Biochemist: The target is a DUF3841 domain-containing protein from Methanomicrobia: MMTDPGRIRLWTIQTKEAWERAGKLGVLEFNGIMDNEIDDWFGPAYNWMAGQLEERAKEYPCNKYPIWEWYHPKPDLRRSGHLPRDIMGVRVEFLVNSGRVLLSDFEAWHAVLNCWYLSLSEEEGDSWDERSERAGVKCGWENWHPPSPFKEEILNSWERIFDPELLNKHSKWLGGGTVQACIEKIYVNEVIDVTYFKAR

The starting minibinder is: DEFEQFEEFLEDLFDNFPDDFRYSLKKFLRKLRRAKEKGDEEEAKELIRDFRKKFRIAYKLYKLSLNNDSFFSHFLAPMFKKFGEFF

In silico complex, binder last:
Amino acid sequence: MMTDPGRIRLWTIQTKEAWERAGKLGVLEFNGIMDNEIDDWFGPAYNWMAGQLEERAKEYPCNKYPIWEWYHPKPDLRRSGHLPRDIMGVRVEFLVNSGRVLLSDFEAWHAVLNCWYLSLSEEEGDSWDERSERAGVKCGWENWHPPSPFKEEILNSWERIFDPELLNKHSKWLGGGTVQACIEKIYVNEVIDVTYFKAR
Amino acid sequence: DEFEQFEEFLEDLFDNFPDDFRYSLKKFLRKLRRAKEKGDEEEAKELIRDFRKKFRIAYKLYKLSLNNDSFFSHFLAPMFKKFGEFF
């Protein structure tokens, strides 16, 4: 494994309008106001990831919600689903310092979003579900009061999302192997390619 | 019958969009089938209500990402359209 940190390539899909706004500002960063319902339901998961970014990617600690990109695979513009059909969009490629970036498995991240124990197999998941049900443990950010050791086990299981080699061994259960990236912000001068497209 | 319609919708989604499979959807389907096998109608209704709420909130987040330069652009529009037609 190479130990020489360098630059890595990231991609984002944006509407043409969002990209034009970023060009005027010179930077991509989170600048939206979270709807109260989104913040109540998903905010704790995003705050957790922001904390992980601050802890693990030491060059640029995140003060707010991070921005999200694709690391692998590169988005294929021949596929539908990137944006609503007929919307004008861009795929933007960045080259950024790897020390600013936190990579995670996209599918496994959804365990954090839902406040679930992240199992690596159906059997592990069933076993944990049975044990937690016997103890009266409820899952969910809205019911986030699990007693020890359940809380610690859930939190520890989420660290698995940062281990793509481990998760690839369990892709039958976890799915795709798509890797996403979190970063505090990206400057427009870090862009190395822009491809315009009409969404399919 | 409402439960059965929803389960058929999810199975159809799997069959038509296998590359779009999501861990959370797989886990939800398993929980729902387990509730059905146990005859626990109240658990099944709760699971469906919870999924509908989570999906609606995720759709709000997807729409926000279309107007923000920093958020989820990888949700599949056909999948959200198909879910919206069911809900």

Structural biologist: All structures and binding changes here are computed, not measured in the lab.

Biochemist: The first round makes binder edits R34N and K54A. R34 grazes target E130 and E133; K54 rests on target W41. Is predicted binding stronger or weaker?

Structural biologist: Neither; about equal, so the template stays. N34 has no lasting contact, while A54 touches target W41 and W141. Neither long, charged side chain seems essential here.

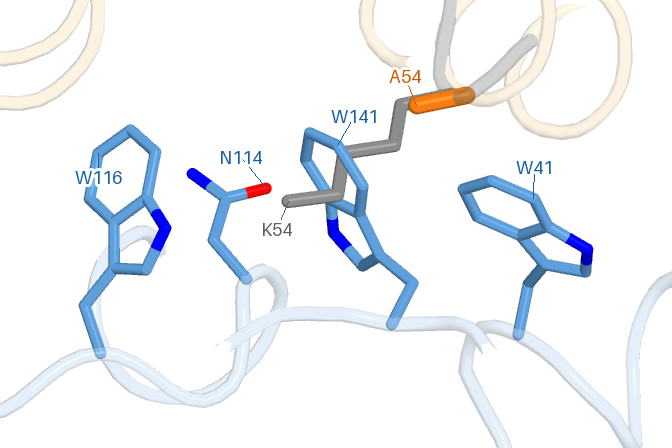
K54A near target W41 and W141, with the old side chain gray, the new orange and target residues blue. Dashes in these pictures mark polar contacts in a single prediction; some don't hold up in repeat predictions, and the text doesn't count them.

Biochemist: Next come S24L and L61F. S24 touches target W116, and L61 meets target I38 and Y46. Tighter or looser in the prediction?

Structural biologist: Tighter, and both edits enter the template. L24 adds target H110, F61 keeps the same partners, and binder F71 moves onto target L28. More nonpolar contact may help, but neither edit can be credited alone.

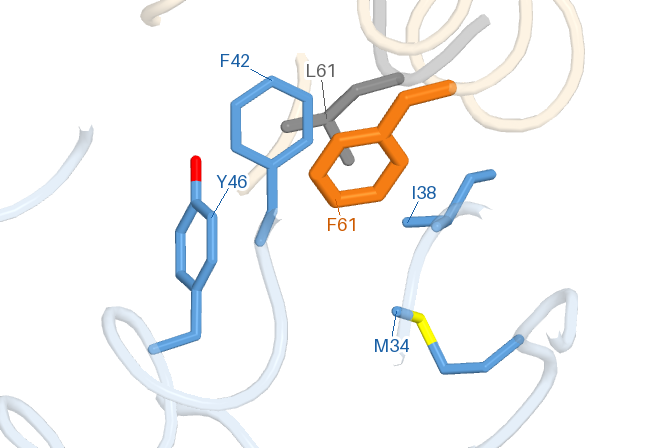
L61F with target M34, I38, F42 and Y46.

Biochemist: How do F21D and F75W alter the modelled interaction? F21 lies against target F106 and H110, its backbone hydrogen-bonding to E107; F75 touches target W68.

Structural biologist: It is diminished, so both are dropped. The binder shifts, W75 meets target F42, Y46 and L113, and D21 loses its hold. A carboxylate probably suits that aromatic patch poorly, especially beside acidic E107.

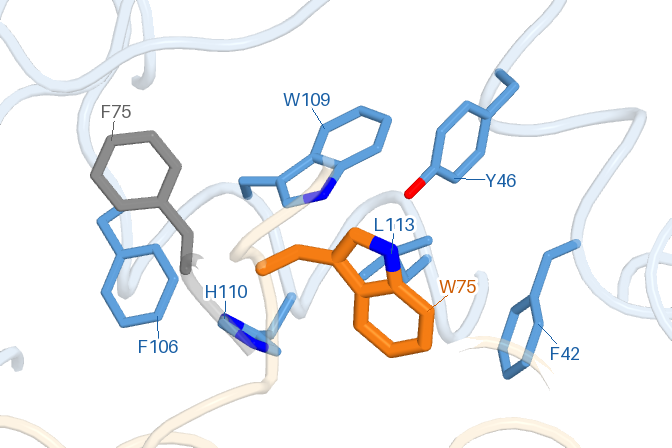
F75W near target F42, Y46 and L113, with the old binder overlaid on the new pose.

Biochemist: D69 forms a salt bridge with target R21, and A77 brushes target G81 and H82. Is the D69Y, A77F variant predicted to bind more strongly?

Structural biologist: No, about as well, and the template stands. Neither new ring finds a steady partner, and the salt bridge appears dispensable.

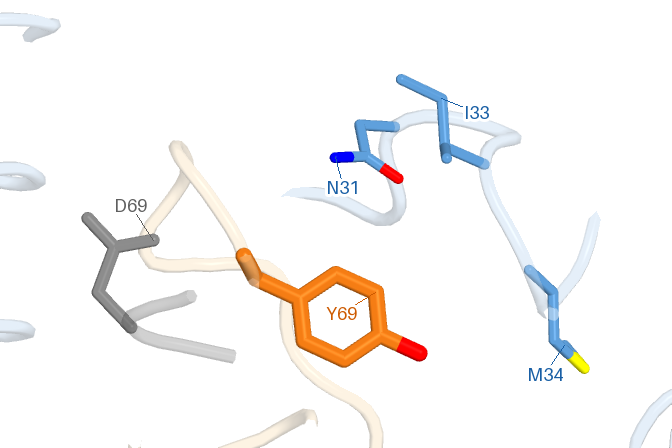
D69Y near target N31, I33 and M34, with the old binder overlaid.

Biochemist: Now Y23F and I57Y. Y23 nestles among target A111, L118, W173 and L174 and hydrogen-bonds to the S119 backbone. I57 contacts target E37, I38, W41 and F42. Stronger or weaker predicted binding?

Structural biologist: Far weaker; both are discarded. The binder has no reliable placement, so new contacts cannot be read. Losing the hydroxyl at 23 could matter, as could crowding at 57.

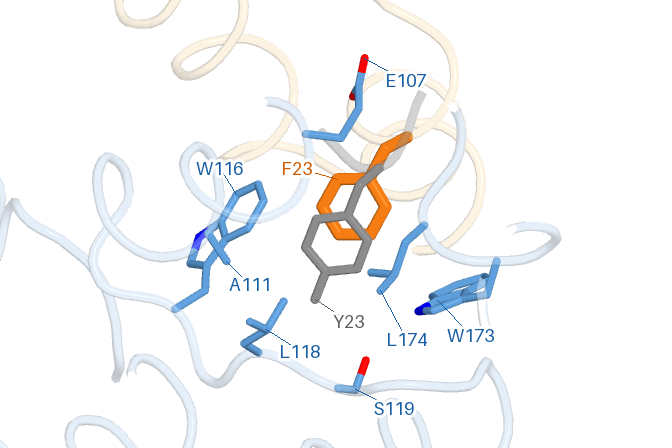
Y23F with target L118, S119, W173 and L174.

Biochemist: D69K replaces the aspartate paired with target R21, and K81L a lysine touching target G81. Is binding expected to tighten or loosen?

Structural biologist: Neither, really, so the template is unchanged. K69 only skims target R21, and L81 reaches target W70. Tolerating a charge reversal again suggests that salt bridge contributes little.

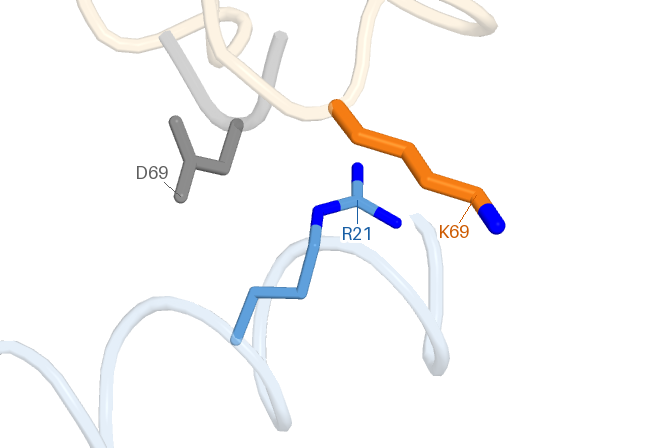
D69K beside target R21, with the old binder overlaid.

Biochemist: Take R30M, Y62H, N68H and F72I. On the target, R30 pairs with E122 and D126, Y62 touches P84, N68 grazes R21, N31 and I33, and F72 meets F30, Y46 and Y65. What happens to the predicted interaction?

Structural biologist: It is greatly diminished, and none is kept. No dependable pose emerges. Methionine cannot replace arginine's salt bridges, a plausible cost, though the other edits may share the blame.

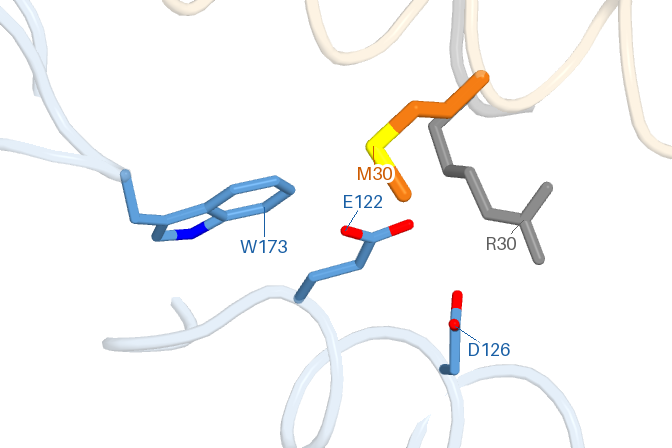
R30M with target E122, D126 and W173.

Biochemist: R22's backbone hydrogen-bonds to target E107, and I57 sits against target I38, W41 and F42. Do R22G and I57R give a stronger binder in the model?

Structural biologist: No, a far weaker one, which is set aside. Its position is again uncertain. Glycine may loosen the binder's helix, and arginine brings charge to a largely greasy patch. Both replacements of I57 accompany steep declines, though neither comes alone.

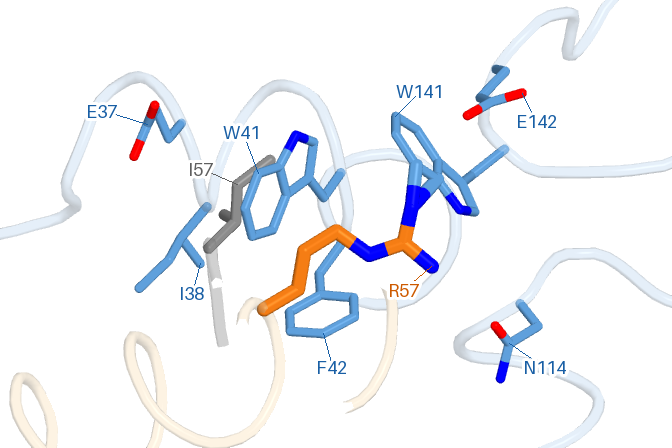
I57R with target E37, I38, W41 and F42.

Biochemist: Next are D50H, F61L, F71I and F72K. On the target, D50 lies near like-charged E142, F61 touches I38 and Y46, F71 meets Q14, A22, L28 and I67, and F72 meets F30, Y46 and Y65. Is modelled binding stronger or weaker?

Structural biologist: Stronger, and all four join the template. The binder shifts: H50 touches target W41, L61 meets I38 and F42, and I71 finds M34. K72 lies along target W68 and W70, hydrogen-bonding to Q180. Relieved repulsion and a reseated loop could both contribute.

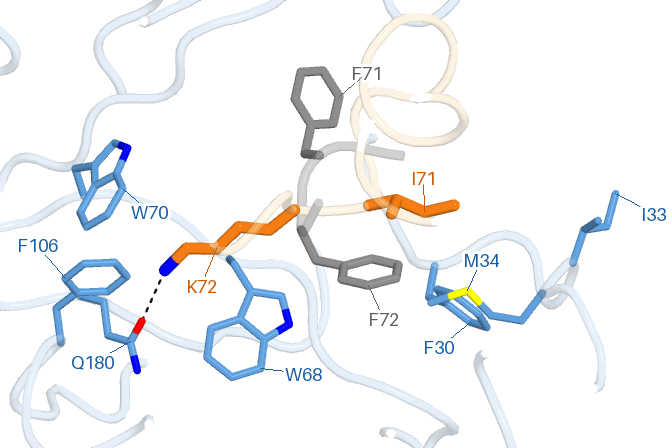
F72K and F71I with target M34, W68, W70 and Q180.

Biochemist: D20 makes a salt bridge with target R79, and K31 leans on target W116. Tighter or looser predicted binding after D20L and K31A?

Structural biologist: Much looser, so neither stays. L20 contacts target W173 instead, A31 has no stable partner, and binder F28 leaves target W116. Losing the charge pair or the cover over that tryptophan may be responsible.

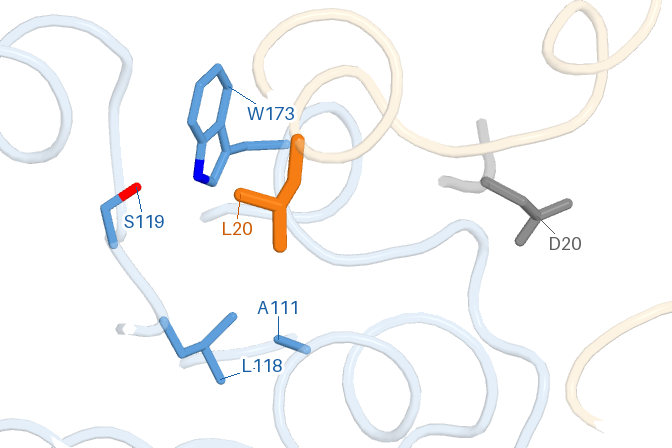
D20L near target L118 and W173, with the old binder overlaid.

Biochemist: Consider L24A, R56A, L76N and A77R. On the target, L24 contacts H110 and W116, R56 pairs with E37, L76 brushes R79 and G81, and A77 brushes G81, L83 and P84. How does the computed interaction change?

Structural biologist: It is essentially unaltered, and the template stays. A24 keeps only target H110, A56 loses the salt bridge, N76 remains peripheral, and R77 reaches target W70 and F106. Either the losses are minor or the gains offset them.

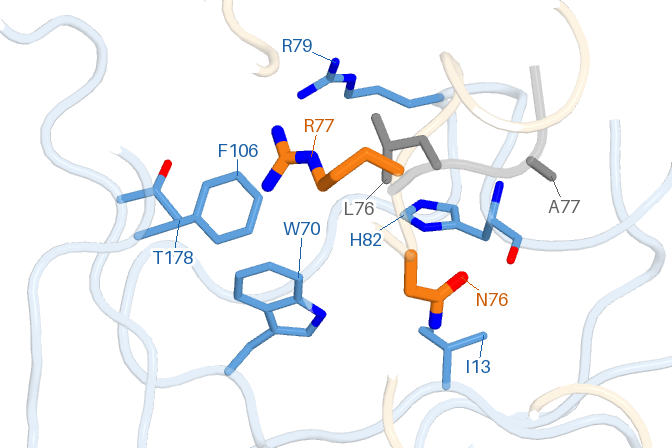
A77R and L76N near target W70, H82 and F106, with the old binder overlaid.

Biochemist: Y23 occupies the pocket by target L118, W173 and L174, while N68 hydrogen-bonds to target N31. Is the Y23A, N68Q variant expected to bind more strongly?

Structural biologist: No, far more weakly, and it is dropped. A23 touches only target E107, Q68 loses the hydrogen bond, and binder F21 leaves target F106 and H110. The emptied pocket is the likely cause, though the edits are not separated.

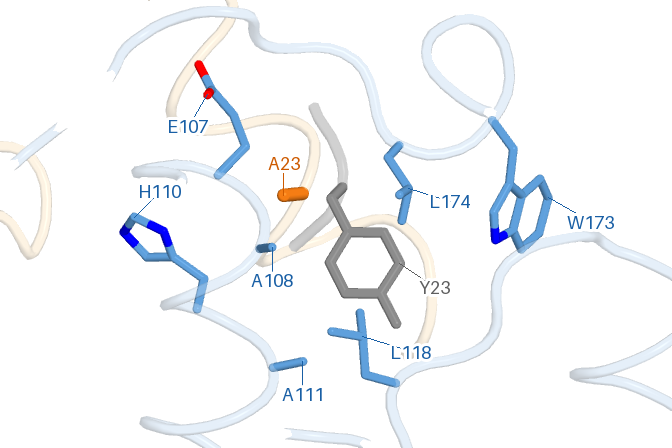
Y23A with target E107, L118, W173 and L174.

Biochemist: Now F21Y and D69Y. F21 contacts target F106, E107 and H110. D69 currently touches target L28 and Q14, its backbone hydrogen-bonding to the latter. Stronger or weaker, as predicted?

Structural biologist: Stronger; both go into the template. Y21 preserves the old contacts. Y69 spreads across target Q14, A22, L25, L28 and E29, hydrogen-bonding to the E29 backbone. Tyrosine found no partner here earlier, so the reseated loop may be what lets it fit, although Y21 could also contribute.

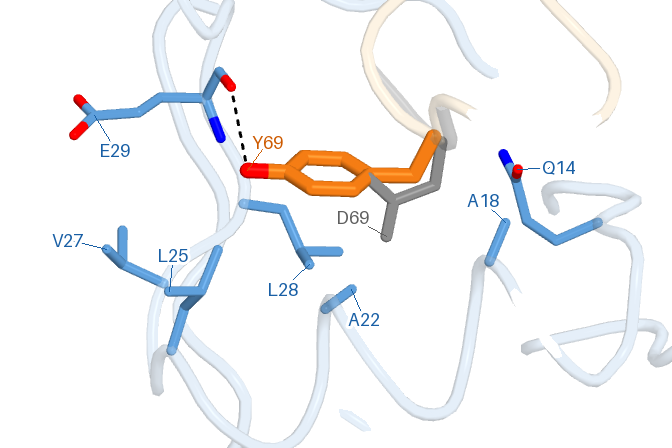
D69Y with target A22, L25, L28 and E29.

Biochemist: L61 contacts target M34, I38 and F42. S70 touches target F30 and hydrogen-bonds to the N31 backbone. Do L61F and S70G tighten or loosen modelled binding?

Structural biologist: They loosen it, so the template stands. F61 trades target M34 for Y46, G70 loses the hydrogen bond, and binder Y69 loses some of its grip. Since F61 featured in an earlier gain, I suspect a floppier loop at glycine.

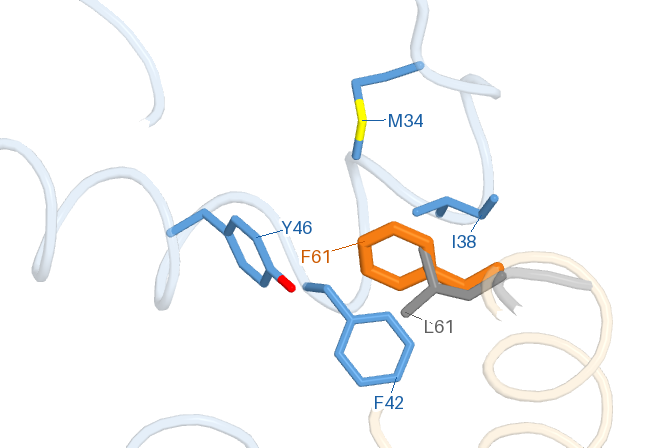
L61F with target M34, I38, F42 and Y46.

Biochemist: F28 rests on target W116 and W141. L66 touches target P84 and T15, with a backbone hydrogen bond to T15. How do F28L and L66K affect the predicted interaction?

Structural biologist: It is sharply diminished, and neither is retained. L28 reaches only target W116, while K66 loses P84 and the hydrogen bond. Leucine may be too small to span both tryptophans, and lysine too polar for the proline.

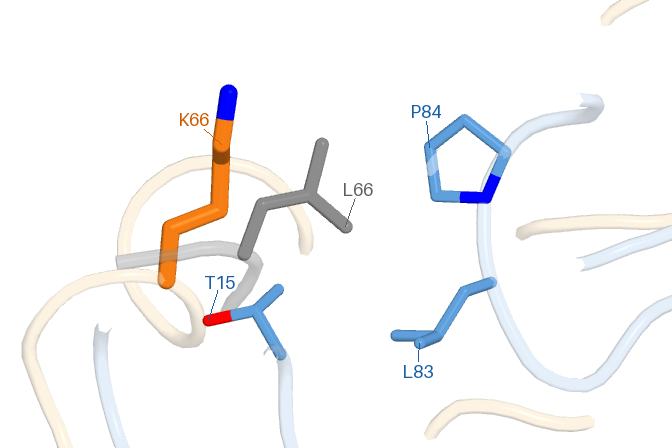
L66K with target T15, L83 and P84.

Biochemist: Which design is best overall?

Structural biologist: The one carrying F21Y, S24L, D50H, D69Y, F71I and F72K, predicted to bind far better than the start, with a confidently modelled interface: DEFEQFEEFLEDLFDNFPDDYRYLLKKFLRKLRRAKEKGDEEEAKELIRHFRKKFRIAYKLYKLSLNNYSIKSHFLAPMFKKFGEFF

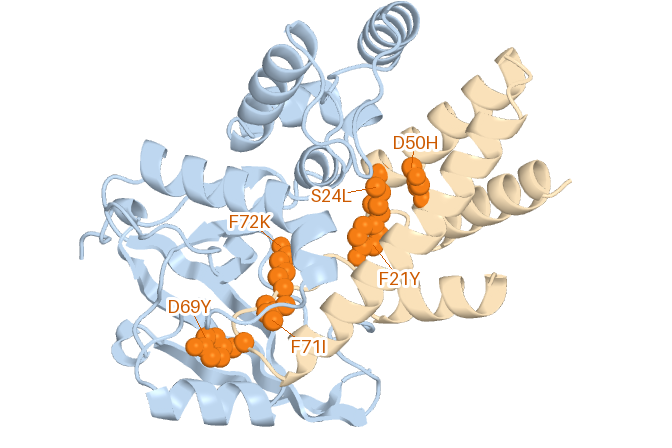
The final complex, target pale blue and binder pale orange, with side chains that differ from the start as orange spheres.

Biochemist: What does this target want from a binder?

Structural biologist: Allowing for edits made in groups, the predictions favor aromatic anchors: binder Y23 in the target's L118, W173 and L174 pocket, a ring at 21 against target F106 and H110, and F28 across target W116 and W141. They favor aliphatic side chains at binder 57 and 61, over target I38 and F42, and at 66, against target P84.

In the binder's loop, they favor Y69 by target L25 and L28, a hydrogen-bonding S70, I71 on target M34 and K72 reaching target Q180. Binder D20 and R30 complement target R79 and D126. The things to avoid appear to be trimming the aromatic anchors, stripping those charge pairs, adding charge at binder 21, 57 or 66, and putting glycine at 22 or 70.